Nanobody design against an antibiotic biosynthesis monooxygenase

The starting design is a nanobody that rests its three CDR loops on a helical surface of an antibiotic biosynthesis monooxygenase from the Bacteroidota/Chlorobiota group. All structures and binding outcomes here are computed, not measured.

Target: MGSPLVRIVRLTLRPDAVDAFREIFEKAAPVIRSSPGCISLELWADARFPNIVTTHSRWENAEALEHYRSSPFFRQTWARTKTLFAAPPFAASHVVAG

Starting nanobody: QVQLQESGGGLVQAGGSLRLSCAASGNISNIFTMGWYRQAPGKERELVASIFITGFPDYADSVKGRFTISRDNAKNTVYLQMNSLKPEDTAVYYCAALVLYTYDSSGRNAGYTNYWGQGTQVTVSS

Folding the sequences together gives this model.
């Protein structure tokens, strides 16, 4: 078992797009969780600003994440999700360091 | 299980237009998107356009401004209007439906499945 990879994606949505995003995530989450190598997936909302959201996911390795990110499901879901942004997204992958 | 019936391909001169259609039938309740991919000889199949059941379209950069995808919800049919056609648009065009919450042949949760039409040839002569 290799080191788990932690993927953080933070999105700043237009305030009028929060419900649309929640609808996308509700449909997408079971698909993402069923992806080979996906360990966990959570959606975080900023404690003050509901239009700032973060997905936190854990993957067995970088190859599992890349397989999901190269899927037609991800490409089409992301294309729709991008229309909801008020600012560029932040996305980064991490390894557990402590 | 989803069945896809394509029509509308053919031979056209550069600068011309074609309209493709694709009707979906069968177990269509979990369709997430429908759209069109194309495959030219010696190349990989590539996304041309897709549209969500809610109506949001997405296009490959190479066809933006020339192609328009639309959906008729009552008929479960998508259309691809292809204008200003170029020889490099020559390919077999496949209708695709991405369906959520499906299982593979071993009974495992696959998450989603793409269903494909048989393909229709589009040939653009110079």
């Amino acid at each position: 078992m290799g080191s788990p990879l932690v993927r953080i994606v933070r999105l700043t949505l237009r305030p009028d797009a929060v419900d649309a995003f929640r609808e996308i995530f509700e449909k997408a989450a079971p698909v993402i969780r069923s992806s080979p190598g996906c360990i966990s997936l959570e959606l975080w909302a900023d404690a003050r600003f509901p239009n700032i959201v973060t997905t936190h996911s854990r993957w067995e390795n970088a190859e599992a994440l890349e397989h999901y990110r190269s899927s037609p499901f991800f490409r089409q879901t992301w294309a729709r999700t991008k229309t909801l942004f008020a600012a560029p997204p932040f996305a980064a992958s991490h390894v557990v360091a402590g | 299980q989803v069945q896809l019936q394509e029509s509308g391909g053919g031979l056209v001169q550069a600068g011309g237009s074609l309209r493709l259609s694709c009707a979906a039938s069968g177990n269509i309740s979990n369709i997430f998107t429908m759209g069109w991919y194309r495959q030219a000889p010696g190349k990989e199949r590539e996304l041309v356009a897709s549209i969500f059941i809610t109506g949001f379209p997405d296009y490959a950069d190479s066809v933006k401004g020339r192609f328009t995808i639309s959906r008729d919800n009552a008929k479960n049919t998508v259309y691809l209007q292809m204008n200003s056609l170029k020889p490099e648009d020559t390919a077999v065009y496949y209708c695709a439906a991405l369906v959520l919450y499906t299982y593979d042949s071993s009974g495992r949760n696959a998450g989603y499945t793409n269903y494909w039409g048989q393909g229709t040839q589009v040939t653009v002569s110079s």

Numbering is sequential along each chain, without an antibody scheme. CDR1 meets the target's Phe73 and Gln76, and CDR2 covers its Gln76, Ala79, Arg80 and Thr83. CDR3 spans target residues Pro72 and Phe73 and reaches Lys27, Pro30 and Val31. Each step makes one substitution in the parent, the best design so far.

1. The binder's Tyr112, in CDR3, lies against the target's Pro72 and Phe73. What happens when Y112L trades its ring for a branched chain? Result: The substitution is predicted to weaken binding sharply, and no reliable pose emerges. Leucine may lack the reach and flat face to cover these target rings.

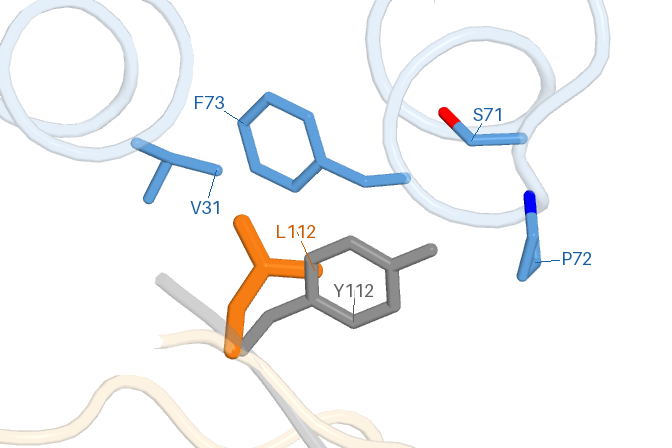
Y112L overlaid on the parent's pose near target Val31, Ser71, Pro72 and Phe73, with the old side chain gray, the new one orange and target residues blue. Dashes in these pictures mark polar contacts in a single prediction; the description keeps to bonds found in a majority of the models.

2. In CDR2, the binder's Ser50 just grazes target Gln76. What does S50R do by putting a long, charged side chain there? Result: Binding is predicted to diminish greatly, leaving the nanobody's placement uncertain. Arginine may be too bulky here, or be repelled by the target's nearby Arg75.

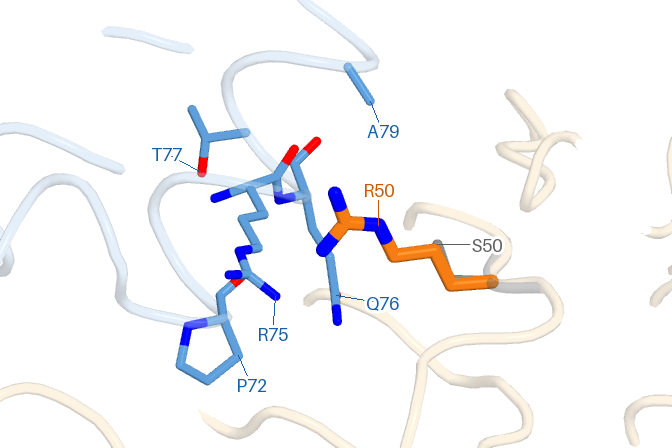
S50R overlaid on the parent's pose, with target Pro72, Arg75, Gln76, Thr77 and Ala79.

3. Phe56, also in CDR2, rests on the target's Ala79, Arg80 and Thr83. How does F56D, which exchanges the ring for an acid, fare? Result: It is predicted to weaken binding severely, with no dependable arrangement of the complex. Any attraction to Arg80 apparently cannot replace the ring's broad nonpolar contact.

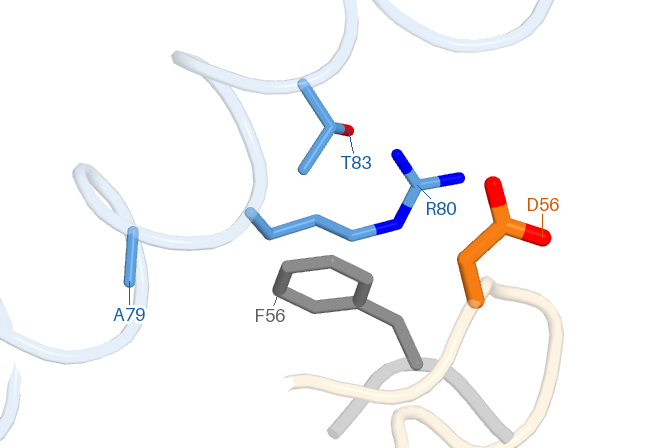
F56D beside target Ala79, Arg80 and Thr83.

4. The binder's Ala110, in CDR3, only brushes target Ser34. What comes of enlarging it with A110L? Result: This is predicted to strengthen binding, and the variant becomes the parent. Leucine makes the same faint contact with Ser34, so the contacts do not explain the gain.

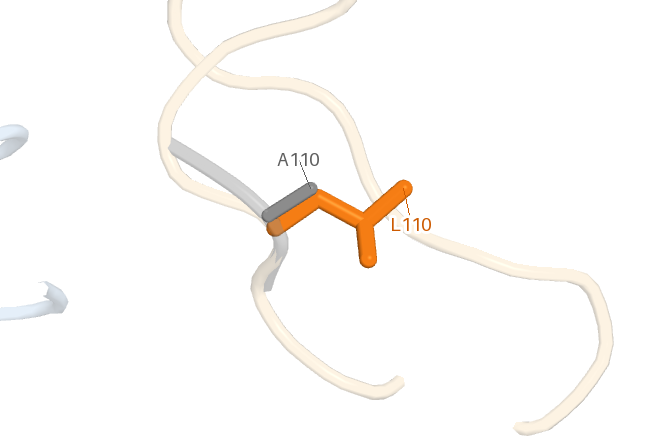
Close-up of A110L, with no target residue near enough to be drawn.

5. Leu100 in CDR3 leans on the target's Phe73. How does L100N, similar in size but polar, compare? Result: A large loss of binding is predicted, and the pose cannot be established. An amide is probably a poor partner for this hydrophobic spot.

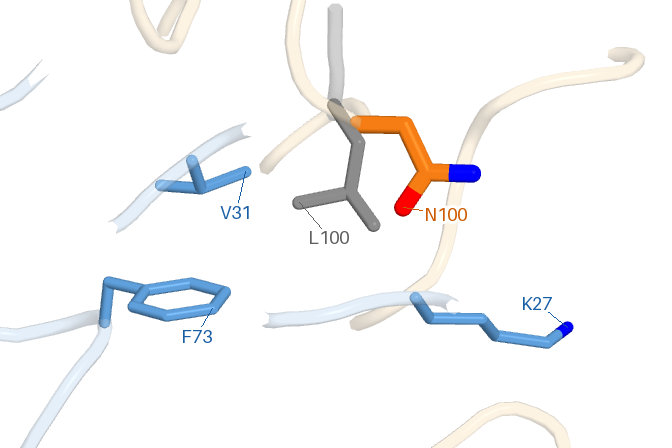
L100N overlaid on the parent's pose, with target Lys27, Val31 and Phe73.

6. The binder's Phe32, in CDR1, also contacts target Phe73. What follows when F32Y adds a hydroxyl to its ring? Result: The substitution is predicted to boost binding and is carried forward with A110L. Tyr32 keeps the Phe73 contact, touches target Lys27 and forms a hydrogen bond with target Thr77. The binder's Ser50 also settles against Gln76, and its Leu100 against Lys27. The likely benefit is a polar anchor added without sacrificing the ring.

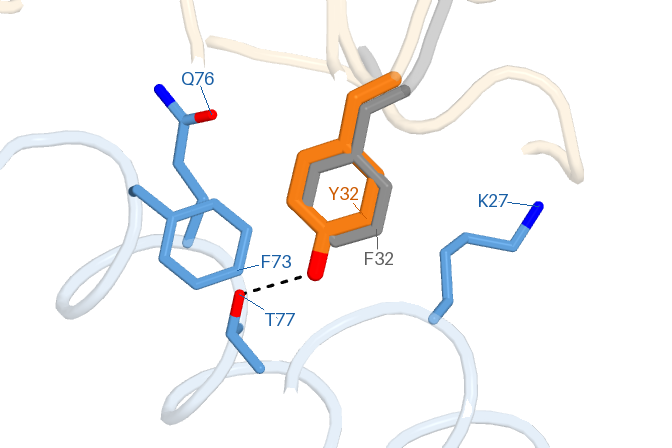
F32Y among target Lys27, Phe73, Gln76 and Thr77.

7. Back in CDR2, Phe56 still covers target Ala79, Arg80 and Thr83. What is the effect of a neutral amide, introduced by F56Q? Result: Binding is predicted to weaken, though by less than with aspartate in the earlier parent. Gln56 only skims Arg80, and the binder's Ser50 loses its contact with Gln76. Both polar replacements fall short, suggesting that this patch favors a broad nonpolar side chain.

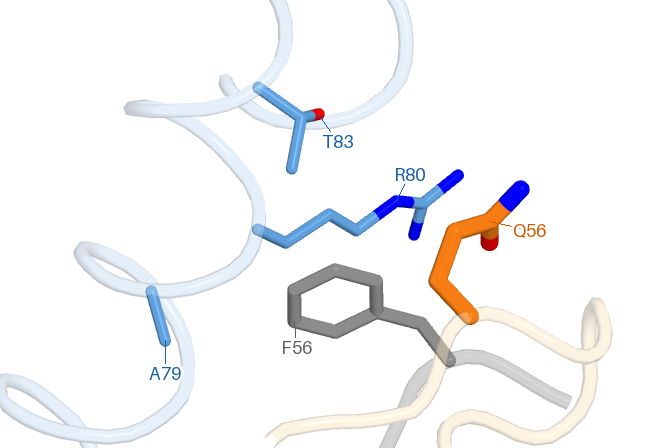
F56Q beside target Ala79, Arg80 and Thr83.

8. Nearby, the binder's Phe52 sits against target Gln76 and Arg80. What changes with the smaller hydrophobic residue of F52L? Result: Predicted binding is essentially unchanged, and the parent keeps phenylalanine. Leu52 retains the Arg80 contact but not the one with Gln76. Nonpolar contact along the arginine's side chain may be enough here, without a ring.

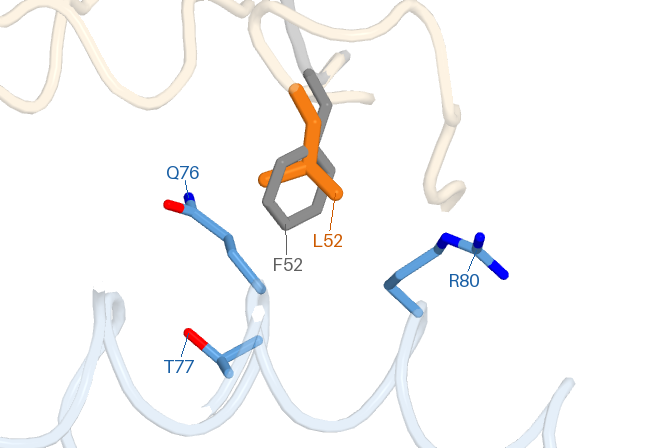
F52L with target Gln76, Thr77 and Arg80.

9. The binder's Leu100 now touches both Lys27 and Phe73 of the target. How does the interface respond to the larger, aromatic side chain of L100Y? Result: The change is predicted to diminish binding greatly. The nanobody shifts, and Tyr100 finds no lasting partner. The binder also loses Tyr32's contact with Lys27, Ser50's contact with Gln76 and Thr33's hydrogen bond to Gln76. The ring may not fit the space that leucine fills.

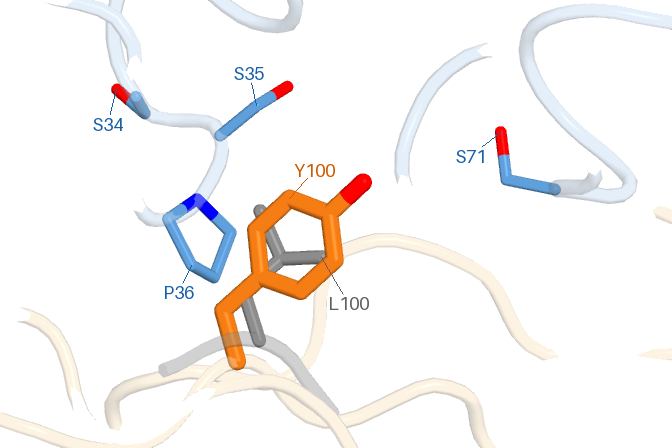
L100Y with the parent laid onto the variant's pose, near target Ser34, Ser35, Pro36 and Ser71.

10. Consider the same Leu100, against target Lys27 and Phe73. What does L100P do with a compact residue that constrains the backbone? Result: It is predicted to weaken binding heavily. Pro100 contacts target Val31 instead, while the binder's Tyr32 parts from Lys27 and its Tyr101 loses a hydrogen bond to the Lys27 backbone. Proline probably reshapes the loop, so being nonpolar is not sufficient.

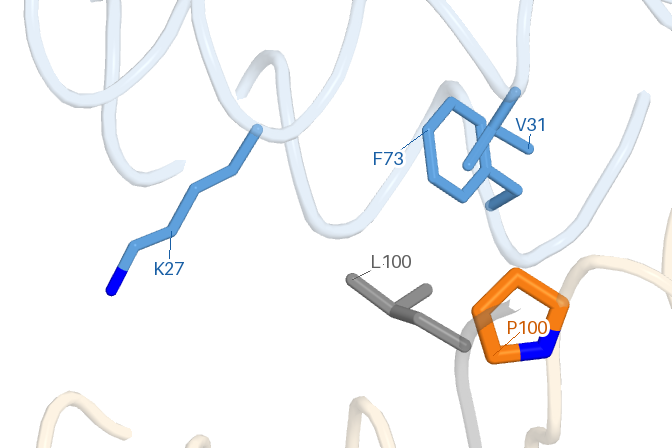
L100P with target Lys27, Val31 and Phe73.

11. The binder's Tyr112 continues to cover target Pro72 and Phe73. How does Y112H, with a smaller and more polar ring, perform? Result: Predicted binding drops steeply, and no trustworthy pose is found. Taken with leucine, this suggests that the site favors a large aromatic surface.

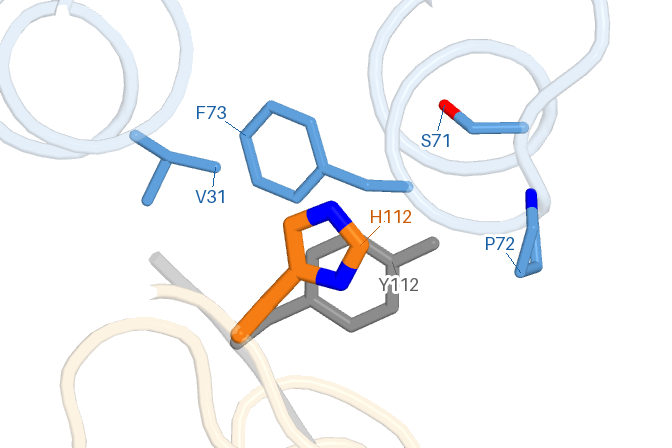
Y112H overlaid on the parent's pose, with target Val31, Ser71, Pro72 and Phe73.

12. In this parent, Asp58 of CDR2 forms a salt bridge with target Arg75 and touches Ala79. What happens when D58F replaces the charge with a ring? Result: The substitution is predicted to diminish binding drastically. The nanobody adopts a different pose, with Phe58 against target Pro36, Gly37 and Glu60. The salt bridge may help hold the original orientation.

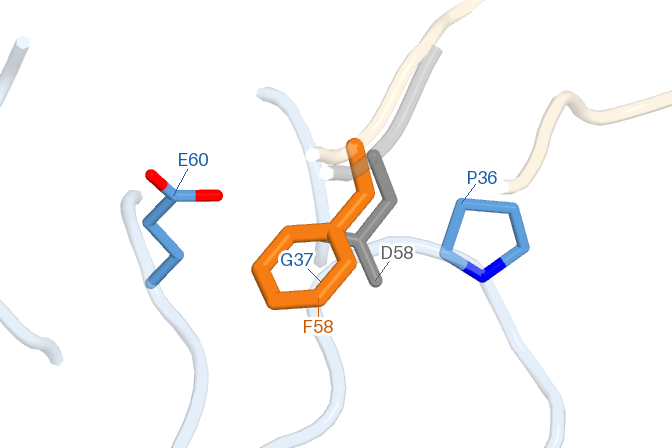
D58F with the parent laid onto the variant's pose, near target Pro36, Gly37 and Glu60.

13. With A110L and F32Y in place, the binder's Tyr112 still meets target Pro72 and Phe73. How does Y112L behave in this background? Result: Once more it is predicted to weaken binding sharply, leaving the pose unresolved. The gains elsewhere do not seem to compensate for the missing ring.

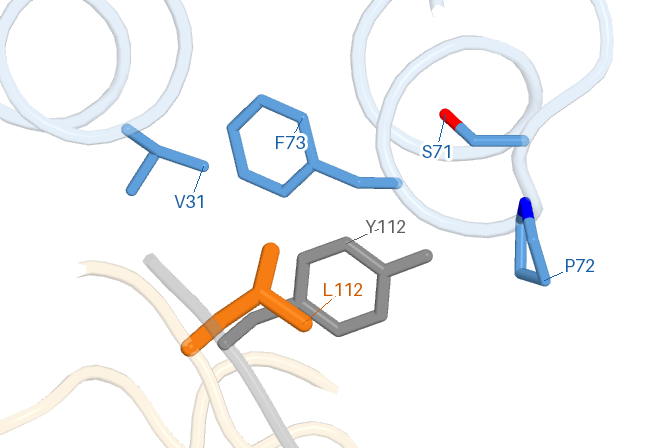
Y112L with target Val31, Ser71, Pro72 and Phe73.

14. The binder's Tyr32 contacts target Lys27 and Phe73 and hydrogen-bonds to Thr77. What does Y32H do with another ring capable of hydrogen bonding? Result: Binding is predicted to diminish greatly, without a credible placement. Histidine may be too short to reach Thr77. Since phenylalanine held a pose without that bond, poorer hydrophobic contact with Phe73 probably matters too.

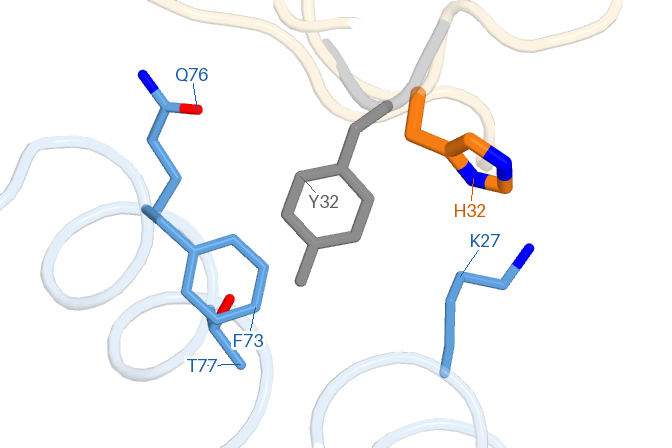
Y32H overlaid on the parent's pose, with target Lys27, Phe73, Gln76 and Thr77.

15. Tyr101 in CDR3 lies over target Pro30 and Val31 and hydrogen-bonds to the Lys27 backbone. What results from Y101R, which brings a flexible, positively charged donor? Result: It is predicted to weaken binding severely, and the complex has no well-defined arrangement. Arginine can donate hydrogen bonds, but likely covers this nonpolar patch poorly.

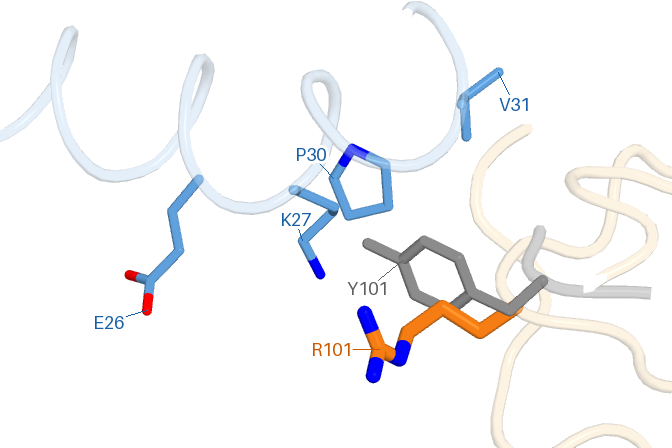
Y101R overlaid on the parent's pose, with target Glu26, Lys27, Pro30 and Val31.

16. The binder's Asn114, late in CDR3, makes only glancing contact with target Pro72. What does the longer, nonpolar side chain of N114M bring? Result: Binding is predicted to strengthen, and this variant becomes the parent. Met114 nestles against Pro72, probably because a flexible hydrophobic chain suits the proline ring better than an amide does.

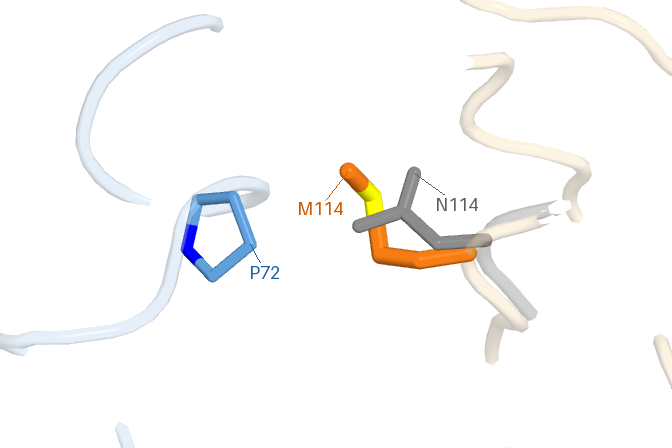
N114M beside target Pro72.

17. In the current parent, the binder's Leu100 rests against target Phe73. How does L100R, long and charged at its tip, compare? Result: The substitution is predicted to diminish binding greatly, with no settled pose, and leucine stays. Together with asparagine, tyrosine and proline, this suggests a site sensitive to both shape and polarity.

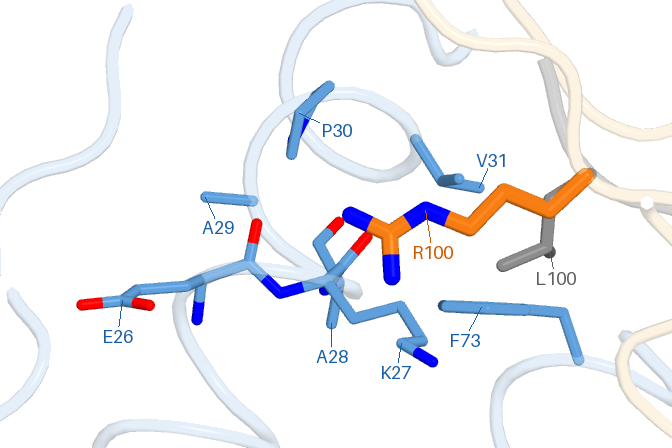
L100R overlaid on the parent's pose, with target Glu26 through Val31 and Phe73.

The best design carries F32Y, A110L and N114M. It is predicted to bind much more strongly than the start, with a confidently modelled interface.

Final nanobody: QVQLQESGGGLVQAGGSLRLSCAASGNISNIYTMGWYRQAPGKERELVASIFITGFPDYADSVKGRFTISRDNAKNTVYLQMNSLKPEDTAVYYCAALVLYTYDSSGRNLGYTMYWGQGTQVTVSS

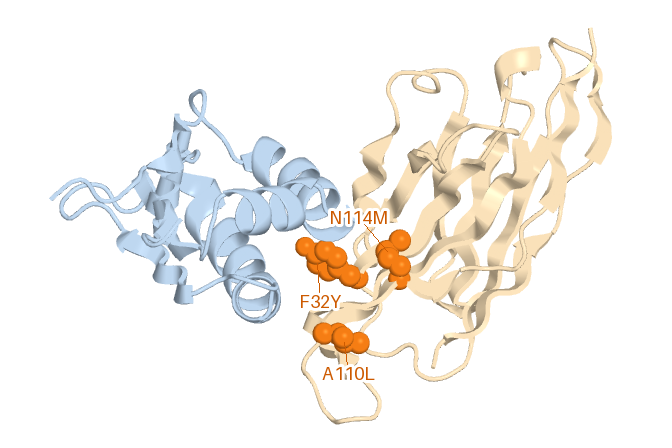
The final complex, with the target pale blue, the binder pale orange and the side chains that differ from the start as orange spheres.

What does this target want from a binder? The predictions favor hydrophobic cover over its Pro72 and Phe73, supplied by the binder's Leu98, Leu100, Tyr112 and Met114. They favor tyrosine at binder position 32, bridging Phe73 and Thr77, and at 101, covering Pro30 and Val31 while bonding to the Lys27 backbone. Along the target's Arg75 to Thr83 stretch, they favor an acid at binder position 58 to pair with Arg75, a broad nonpolar ring at 56, and either phenylalanine or leucine at 52. The binder's Thr33 keeps a hydrogen bond to Gln76 throughout the retained designs, though no substitution tests it. Leucine is preferred to alanine at 110, for reasons the contacts leave open.

The predictions argue against smaller replacements for the binder's Tyr32 and Tyr112, polar residues at 56, a ring in place of Asp58, and arginine at 50 or 101. At position 100, they favor keeping leucine and avoiding polar, charged, bulkier or backbone-constraining alternatives.